The target is a bacterial protein annotated as Activator of Hsp90 ATPase homologue 1/2-like C-terminal domain-containing protein.

Target sequence: MNDLSVVVSRTFSAPRTKVFEAWLDPQVLALFMQPCEGGPPATVTNNPVEGGDFEIIMRADDREIPHRGVYREINRHSRLAFTWESPFSLPDSVVTLDFKDVEGGTELTLTHVKFPSEESRDGHEGGWKGILAALMPVLAESKAA

Starting antibody Fv, with the heavy (H:) and light (L:) chains each numbered sequentially: VH: QVQLVQSGAEVKKPGASVKVSCKASGYTFTDFAMHWVRQAPGQGLEWIGKISPYSGYTHFNQKFEDRATLTVDRSTSTVYMELSSLRSEDTAVYYCAKQNWFYIAYWGQGTTVTVSS VL: DIQMTQSPSSLSASVGDRVTITCRTSGNINFPLAWYQQKPGKAPKLLIYNDDRLADAVPSRFSGSGSGTDYTLTISSLQPEDFATYYCQHNYRIPSTFGGGTKVEIK

The two are predicted to dock like this:
């Protein structure tokens, strides 16, 4: 259905600035852009300006899955929007990240719109939940893990 | 439409090995991971490991890593689970199960393995 | 390893009752959780995936909810065919783990 969407939220114990900048730094992106633990880090290249493009090659077991898009909005520390194209999504699907101060950290809300099917929407929902979970330790400053 | 058909029940002595087969149909075999899960009598579900039928790449629960082997035969769309050095506590029903995205969607009928002296 | 703690381990209820089963994870994760129903002598059957989505042909009296560390399976009006054991599962990390199960008995 053309109105299919994903909305996922997570609270991080980190300031908005740190949470936001993780989504633009290719070295940091490579660490958390994997929806399940057990694969190698992603390969990321990007030009993090409005109209700039990016490519994120995620690795699942023995497969490489390219993701690419264009930054549509970079409202520093509050909102990031970009297109999201992969073999499993529409080339003009849009991801929007909203960053809000909350007690003890930052609430990130991810919205992804335009899916070709419920199966694609459900798969992306699972994937984004996994990516946000992977971001937790990346934002933590402890090396104890 | 998706079907996972497992081999029949096995009775083994301690120290032996068992090899259970799981024949898949109704989907593109190489696109989805195959999991193995067991259930001892009166007990819960215990994850053993998974295999990519595409490449044969495997992951295991550390508990089984030294004794379990997972393999595939792509020409017959069949996954095999072998467990060696059997003990009485390995008595269980063994299931193969097909992954869909991030969850197990379909289960085989189960194979009872009994280990007794 | 992520520990999955289900409660209660068993319960008895009457037809028509609302039944709630919880699953608690050992860390604050926001990862897709699945629920399975297993009837005696049968393989598990998928009920809920992605925390709250019903699998095909699952009656609407079943629902899932939760996030972070606390997840819930609810049966809004228990039916005789709902006698079974229920399991939660994550498949985020190796090893994938199941909850200990909740046996639901009909009075």
């Amino acid at each position: 259905m053309n109105d299919l969407s994903v909305v996922v939220s997570r609270t991080f114990s980190a300031p908005r600035t740190k949470v936001f900048e993780a989504w633009l730094d290719p070295q940091v992106l490579a660490l958390f852009m994997q929806p399940c633990e057990g694969g190698p880090p992603a390969t990321v290249t990007n030009n993090p300006v409005e109209g700039g493009d990016f490519e994120i090659i995620m690795r699942a077991d023995d497969r490489e899955i390219p993701h690419r898009g264009v930054y549509r909005e970079i409202n520093r520390h509050s909102r990031l929007a970009f297109t999201w194209e992969s073999p499993f999504s529409l080339p003009d699907s849009v991801v929007t990240l909203d960053f809000k101060d909350v007690e003890g950290g930052t609430e990130l809300t991810l919205t992804h719109v335009k899916f070709p099917s419920e199966e694609s929407r459900d798969g992306h929902e699972g994937g984004w939940k996994g990516i946000l979970a992977a971001l937790m330790p990346v934002l933590a400053e402890s090396k104890a893990a | 439409q998706v079907q996972l058909v497992q081999s029949g029940a096995e009775v083994k002595k301690p120290g032996a090995s068992v090899k259970v087969s799981c024949k898949a149909s109704g989907y593109t075999f190489t696109d989805f991971a195959m999991h193995w899960v067991r259930q001892a009598p009166g007990q819960g579900l215990e994850w053993i490991g998974k295999i990519s039928p595409y490449s044969g790449y495997t992951h295991f629960n550390q508990k089984f890593e030294d004794r379990a082997t997972l393999t595939v035969d792509r020409s017959t769309s069949t996954v095999y689970m072998e467990l060696s050095s059997l003990r009485s506590e390995d008595t269980a029903v063994y299931y193969c199960a097909k992954q869909n995205w991030f969850y197990i969607a379909y289960w085989g009928q189960g194979t009872t393995v009994t280990v007794s002296s | 390893d992520i520990q999955m703690t289900q409660s209660p381990s068993s319960l008895s209820a009457s037809v028509g009752d609302r039944v709630t089963i919880t699953c608690r994870t050992s860390g604050n994760i926001n990862f897709p959780l699945a629920w399975y129903q297993q009837k005696p002598g049968k393989a598990p059957k998928l009920l809920i995936y992605n925390d709250d989505r019903l699998a095909d042909a699952v009656p609407s009296r079943f629902s899932g909810s939760g996030s972070g560390t606390d997840y819930t399976l609810t049966i809004s009006s228990l039916q005789p065919e709902d006698f079974a054991t229920y399991y939660c599962q994550h498949n985020y990390r190796i090893p994938s783990t199941f909850g200990g199960g909740t046996k639901v008995e009909i009075k």

All structures and binding effects described here are computed, not measured.

Does a variant with H:Ser52Arg and L:Asn50Thr retain, exceed or fall short of the binding of the starting design, our first baseline? H:Ser52 only grazes the target's Asp62, while L:Asn50 hydrogen-bonds to Glu125 and the backbone of Asp122. (Unprefixed residues are always the target's.)

Result: It is predicted to fall short. No reliable pose emerges. Arginine may be too bulky and threonine too short, but the trial cannot separate their effects.

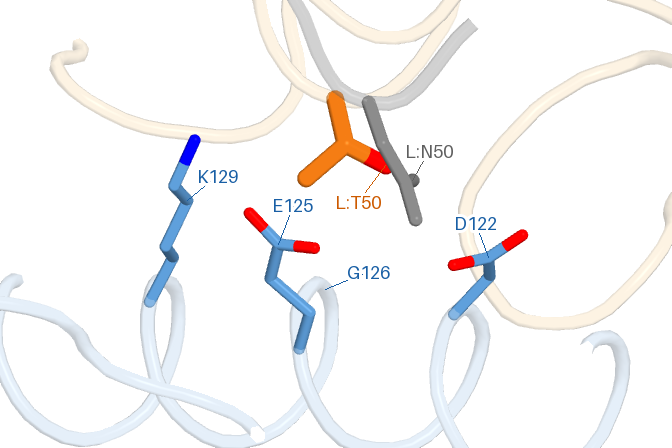
L:Asn50Thr near Asp122, Glu125, Gly126 and Lys129, with the old side chain gray, the new one orange and target residues blue. These views use one predicted model apiece and draw its polar contacts as dashes; the text goes by what most predictions agree on, which may be fewer bonds.

Do H:Phe102Leu and L:Asp51Asn together make this binder stickier? H:Phe102, in CDR-H3, rests against Pro35, Cys36, Gly126 and Gly127, and L:Asp51 forms a salt bridge with Lys129.

Result: No, it is predicted to be less sticky, and its pose is uncertain. The pair gives up both an aromatic ring and a charge, and either loss could be responsible.

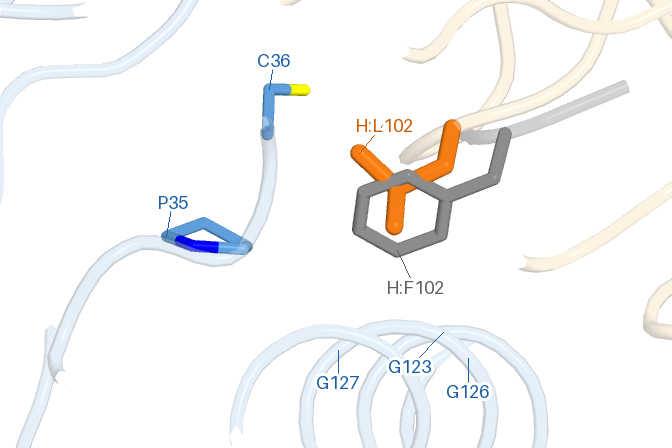
H:Phe102Leu beside Pro35, Cys36, Gly123, Gly126 and Gly127.

What would you expect L:Tyr49Asp to do to binding strength, if anything? This framework tyrosine lies against Asp122, on a target helix, and hydrogen-bonds to it.

Result: Probably weaken it greatly. The variant has no dependable pose. A likely reason is that aspartate removes the ring and its hydroxyl while bringing negative charge toward an acidic residue.

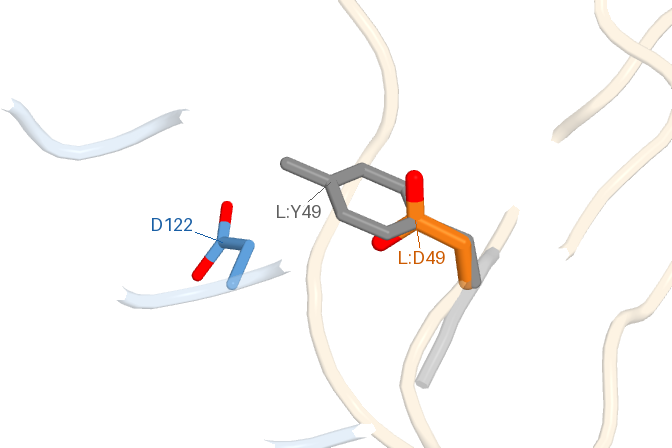
L:Tyr49Asp near Asp122, with the variant laid onto the earlier design's pose.

How would H:Ser55Gln change the interaction with the target? The serine, in CDR-H2, touches and hydrogen-bonds to Asp62 in a target loop.

Result: It is predicted to strengthen it, and the variant becomes the baseline. The glutamine stays against Asp62 and reaches its backbone with a hydrogen bond, while the backbones of H:Gln55 and H:Gly56 also bond to that residue. The gain may come from CDR-H2 settling more snugly around the aspartate.

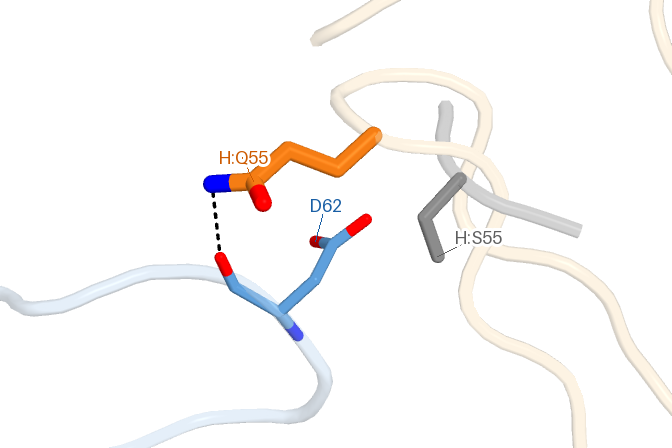
H:Ser55Gln next to Asp62.

Does the H:Ser52Asp variant match, beat or trail the baseline's binding? The serine now sits against Asp61 and hydrogen-bonds to Asp62.

Result: It trails in the prediction. The aspartate still touches Asp61 and gains a salt bridge with Arg63, but the hydrogen bond to Asp62 goes. H:Tyr54 also loses its packing on Asp62, and H:Gln55 its bond to that residue's backbone. A small, neutral side chain seems to suit this acidic spot, which would also fit the earlier variant containing arginine.

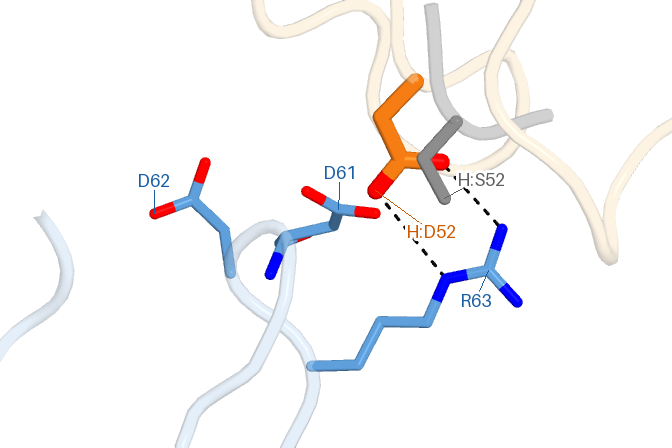
H:Ser52Asp among Asp61, Asp62 and Arg63.

Does L:Tyr92Ala make the antibody stickier? This CDR-L3 tyrosine leans on Glu37, and the two share a backbone-to-backbone hydrogen bond.

Result: No, it is predicted to be far less sticky, with no convincing pose. Alanine could in principle make the same backbone bond, so the ring is probably what is missed, either as a packing surface or as a support for the loop.

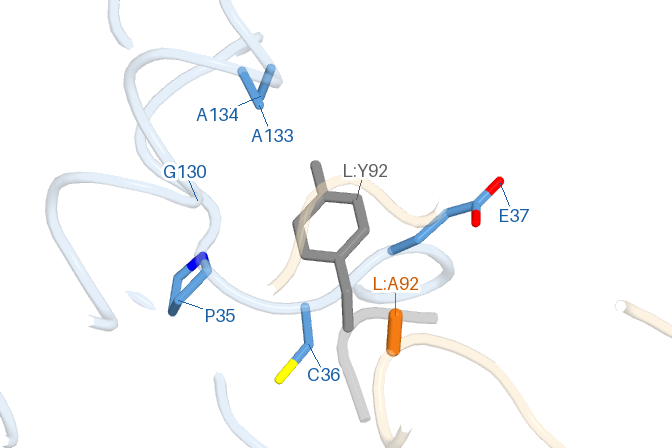
L:Tyr92Ala near Pro35, Cys36, Glu37, Gly130, Ala133 and Ala134.

What, if anything, should H:His59Thr do to the strength of binding? The histidine, in CDR-H2, hydrogen-bonds to Asp61.

Result: Probably strengthen it, and the replacement joins H:Ser55Gln in the baseline. The threonine makes no lasting contact with the target, and H:Gln55 loses its bond to the Asp62 backbone. The contacts do not explain this gain, though they suggest that both lost hydrogen bonds are dispensable.

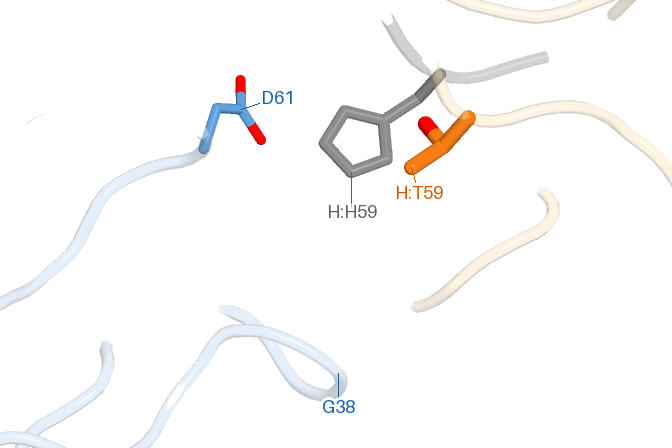
H:His59Thr near Gly38 and Asp61.

How would L:Pro32Leu affect the interaction? The proline, in CDR-L1, nestles against Gly126 and Lys129 on the helix.

Result: It is predicted to weaken it sharply, and the baseline stands. The variant cannot be placed on the target with confidence. Proline is compact and restrains its own backbone, so leucine may both crowd the helix and loosen the antibody loop.

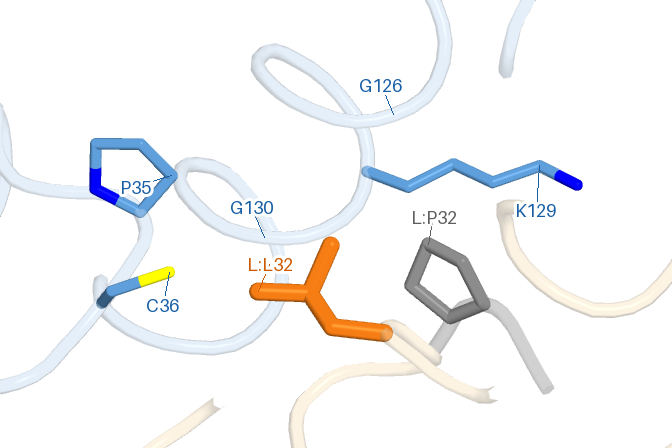
L:Pro32Leu beside Pro35, Cys36, Gly126, Lys129 and Gly130.

Does H:Phe102Leu on its own retain, exceed or fall short of the baseline's binding? The phenylalanine still spans Pro35 and Cys36 in a target loop and Gly126 and Gly127 in the helix.

Result: It falls far short in the prediction. Leucine keeps Pro35 and Gly126 but loses Cys36 and Gly127, and L:Arg53 no longer presses on Asp122. Glycines leave the helix backbone exposed, and a broad, flat ring probably covers that surface better than a branched side chain. Hydrophobicity alone appears insufficient.

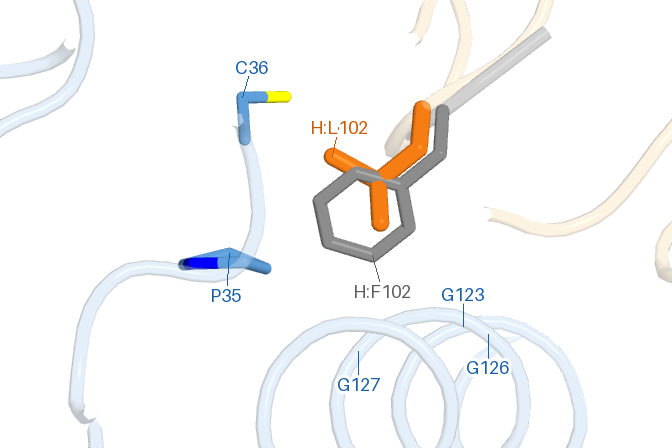
H:Phe102Leu against Pro35, Cys36, Gly123, Gly126 and Gly127.

Does L:Tyr49Ser give a stickier binder? The tyrosine continues to supply packing and a hydrogen bond at Asp122.

Result: No, a less sticky one is predicted. Serine has no stable target contact, and the backbone bonds from H:Thr30 to Arg63 and from L:Tyr92 to Glu37 disappear. New packing of L:Asn30 on Ala133 and L:Phe31 on Pro35 does not compensate. Since both serine and aspartate fare poorly, the ring's bulk and reach probably matter, with negative charge perhaps an extra penalty.

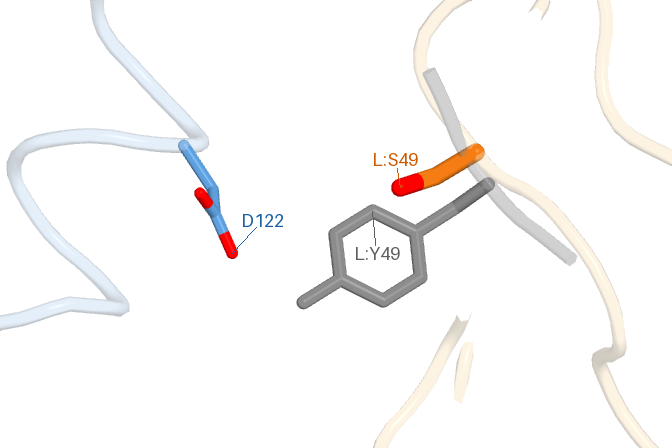
L:Tyr49Ser near Asp122.

What effect would you expect from L:Asn50Gln? In the baseline, this CDR-L2 asparagine hydrogen-bonds to the backbone of Asp122, and its own backbone bonds to Lys129.

Result: Probably much weaker binding. Glutamine keeps the bond to Asp122 and packs against it, but the bond to Lys129 is lost, as is the packing of L:Pro32 on that lysine. L:Asp52 escapes its like-charge encounter with Glu125, apparently to little avail. The extra methylene may nudge the light chain off the helix. Together with the earlier variant containing threonine, this suggests a site that needs asparagine's particular length and shape.

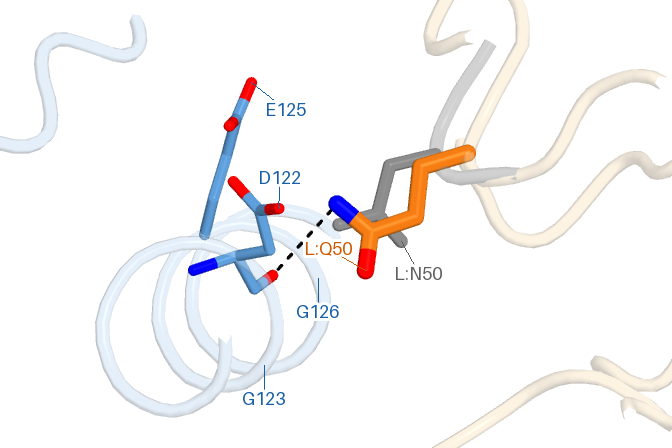
L:Asn50Gln beside Asp122, Gly123, Glu125 and Gly126.

How would H:Asp31Tyr change the antibody's hold on the target? The aspartate, in CDR-H1, forms a salt bridge with Arg63 on a target strand.

Result: It is predicted to weaken it substantially. The tyrosine only brushes Arg63, and a new contact between L:Phe31 and Pro35 fails to make up the difference. Aromatic rings can stack on arginine, but here the charge pairing seems much more valuable.

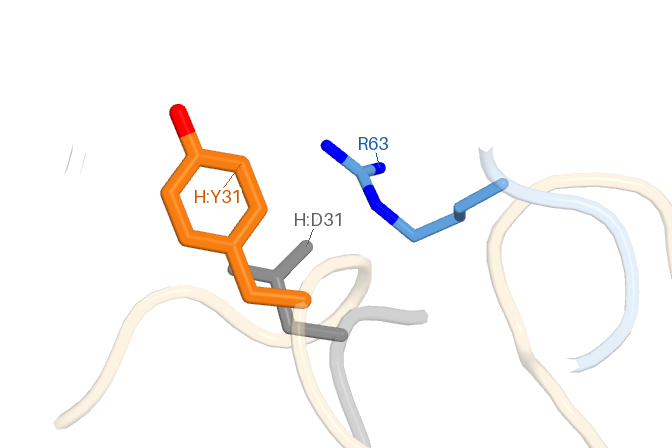
H:Asp31Tyr next to Arg63.

Does H:Asp31Trp preserve, improve on or fall below the baseline's binding? It puts a larger ring system in place of the same partner of Arg63.

Result: Predicted binding falls far below the baseline, and no trustworthy pose is found. Both aromatic replacements remove the negative charge and add bulk, so the position probably favors a small acidic residue.

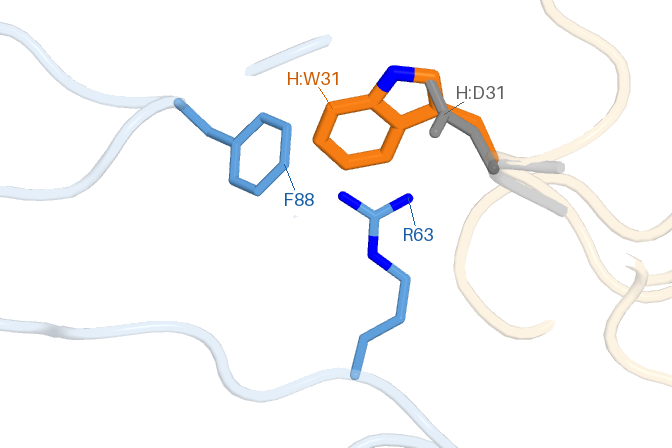
H:Asp31Trp near Arg63 and Phe88.

Do H:Tyr57Lys and L:Asn30Asp together make this binder stickier? H:Tyr57 lies against Asp61 and Asp62 and bonds to Asp62 through its own backbone, while L:Asn30 rests on Arg10.

Result: Yes, it is predicted to be far stickier, and both replacements enter the baseline. The lysine keeps the tyrosine's contacts and adds a hydrogen bond to the backbone of Gly38. The aspartate stays on Arg10 and now forms a salt bridge with it. Nearby, L:Phe31 gains Ala133, L:Pro32 leaves Gly126, and L:Tyr92 trades its packing on Glu37 for packing on Gly126 and a bond to that glycine's backbone. Each new charge complements its surroundings, which plausibly explains the gain, but neither can be credited alone.

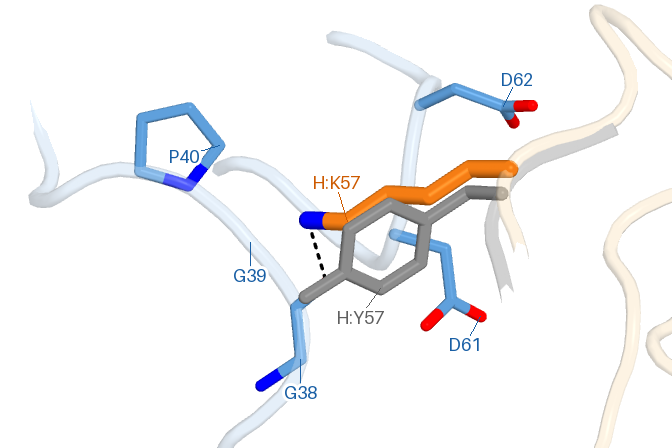
H:Tyr57Lys near Gly38, Gly39, Pro40, Asp61 and Asp62.

The best design overall carries H:Ser55Gln, H:Tyr57Lys, H:His59Thr and L:Asn30Asp. It has a confidently modelled interface and is predicted to bind far better than the starting antibody.

Final sequence: VH: QVQLVQSGAEVKKPGASVKVSCKASGYTFTDFAMHWVRQAPGQGLEWIGKISPYQGKTTFNQKFEDRATLTVDRSTSTVYMELSSLRSEDTAVYYCAKQNWFYIAYWGQGTTVTVSS VL: DIQMTQSPSSLSASVGDRVTITCRTSGNIDFPLAWYQQKPGKAPKLLIYNDDRLADAVPSRFSGSGSGTDYTLTISSLQPEDFATYYCQHNYRIPSTFGGGTKVEIK

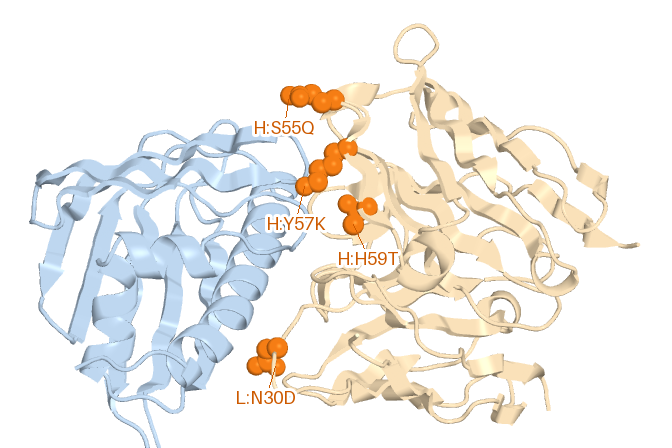
The whole final complex, with the target pale blue, the binder pale orange and the side chains that differ from the start as orange spheres.

Against this target, the predictions favor aromatic rings at H:Phe102 and L:Tyr92, covering the surface where Pro35 and Cys36 meet the glycine-rich helix. Along that helix, they favor L:Tyr49 reaching Asp122, a compact L:Pro32 against Lys129, and the short amide of L:Asn50. L:Asp51 pairs with Lys129, though it was never changed alone.

Elsewhere, they favor matching the local charge. Arg63 calls for an acid at H:Asp31, and the best design also sets L:Asp30 against Arg10 and H:Lys57 against Asp61 and Asp62, two choices supported only as a pair. Around that acidic loop, the preferred neutral residues are a small H:Ser52, a polar H:Gln55 and H:Thr59, which needs no direct contact.

The predictions argue against shrinking the rings at H:Phe102, L:Tyr49 and L:Tyr92, enlarging L:Pro32 or L:Asn50, swapping H:Asp31 for an aromatic, or placing an acid beside Asp62 or Asp122. Even a new salt bridge may not help if it disturbs the contacts around it.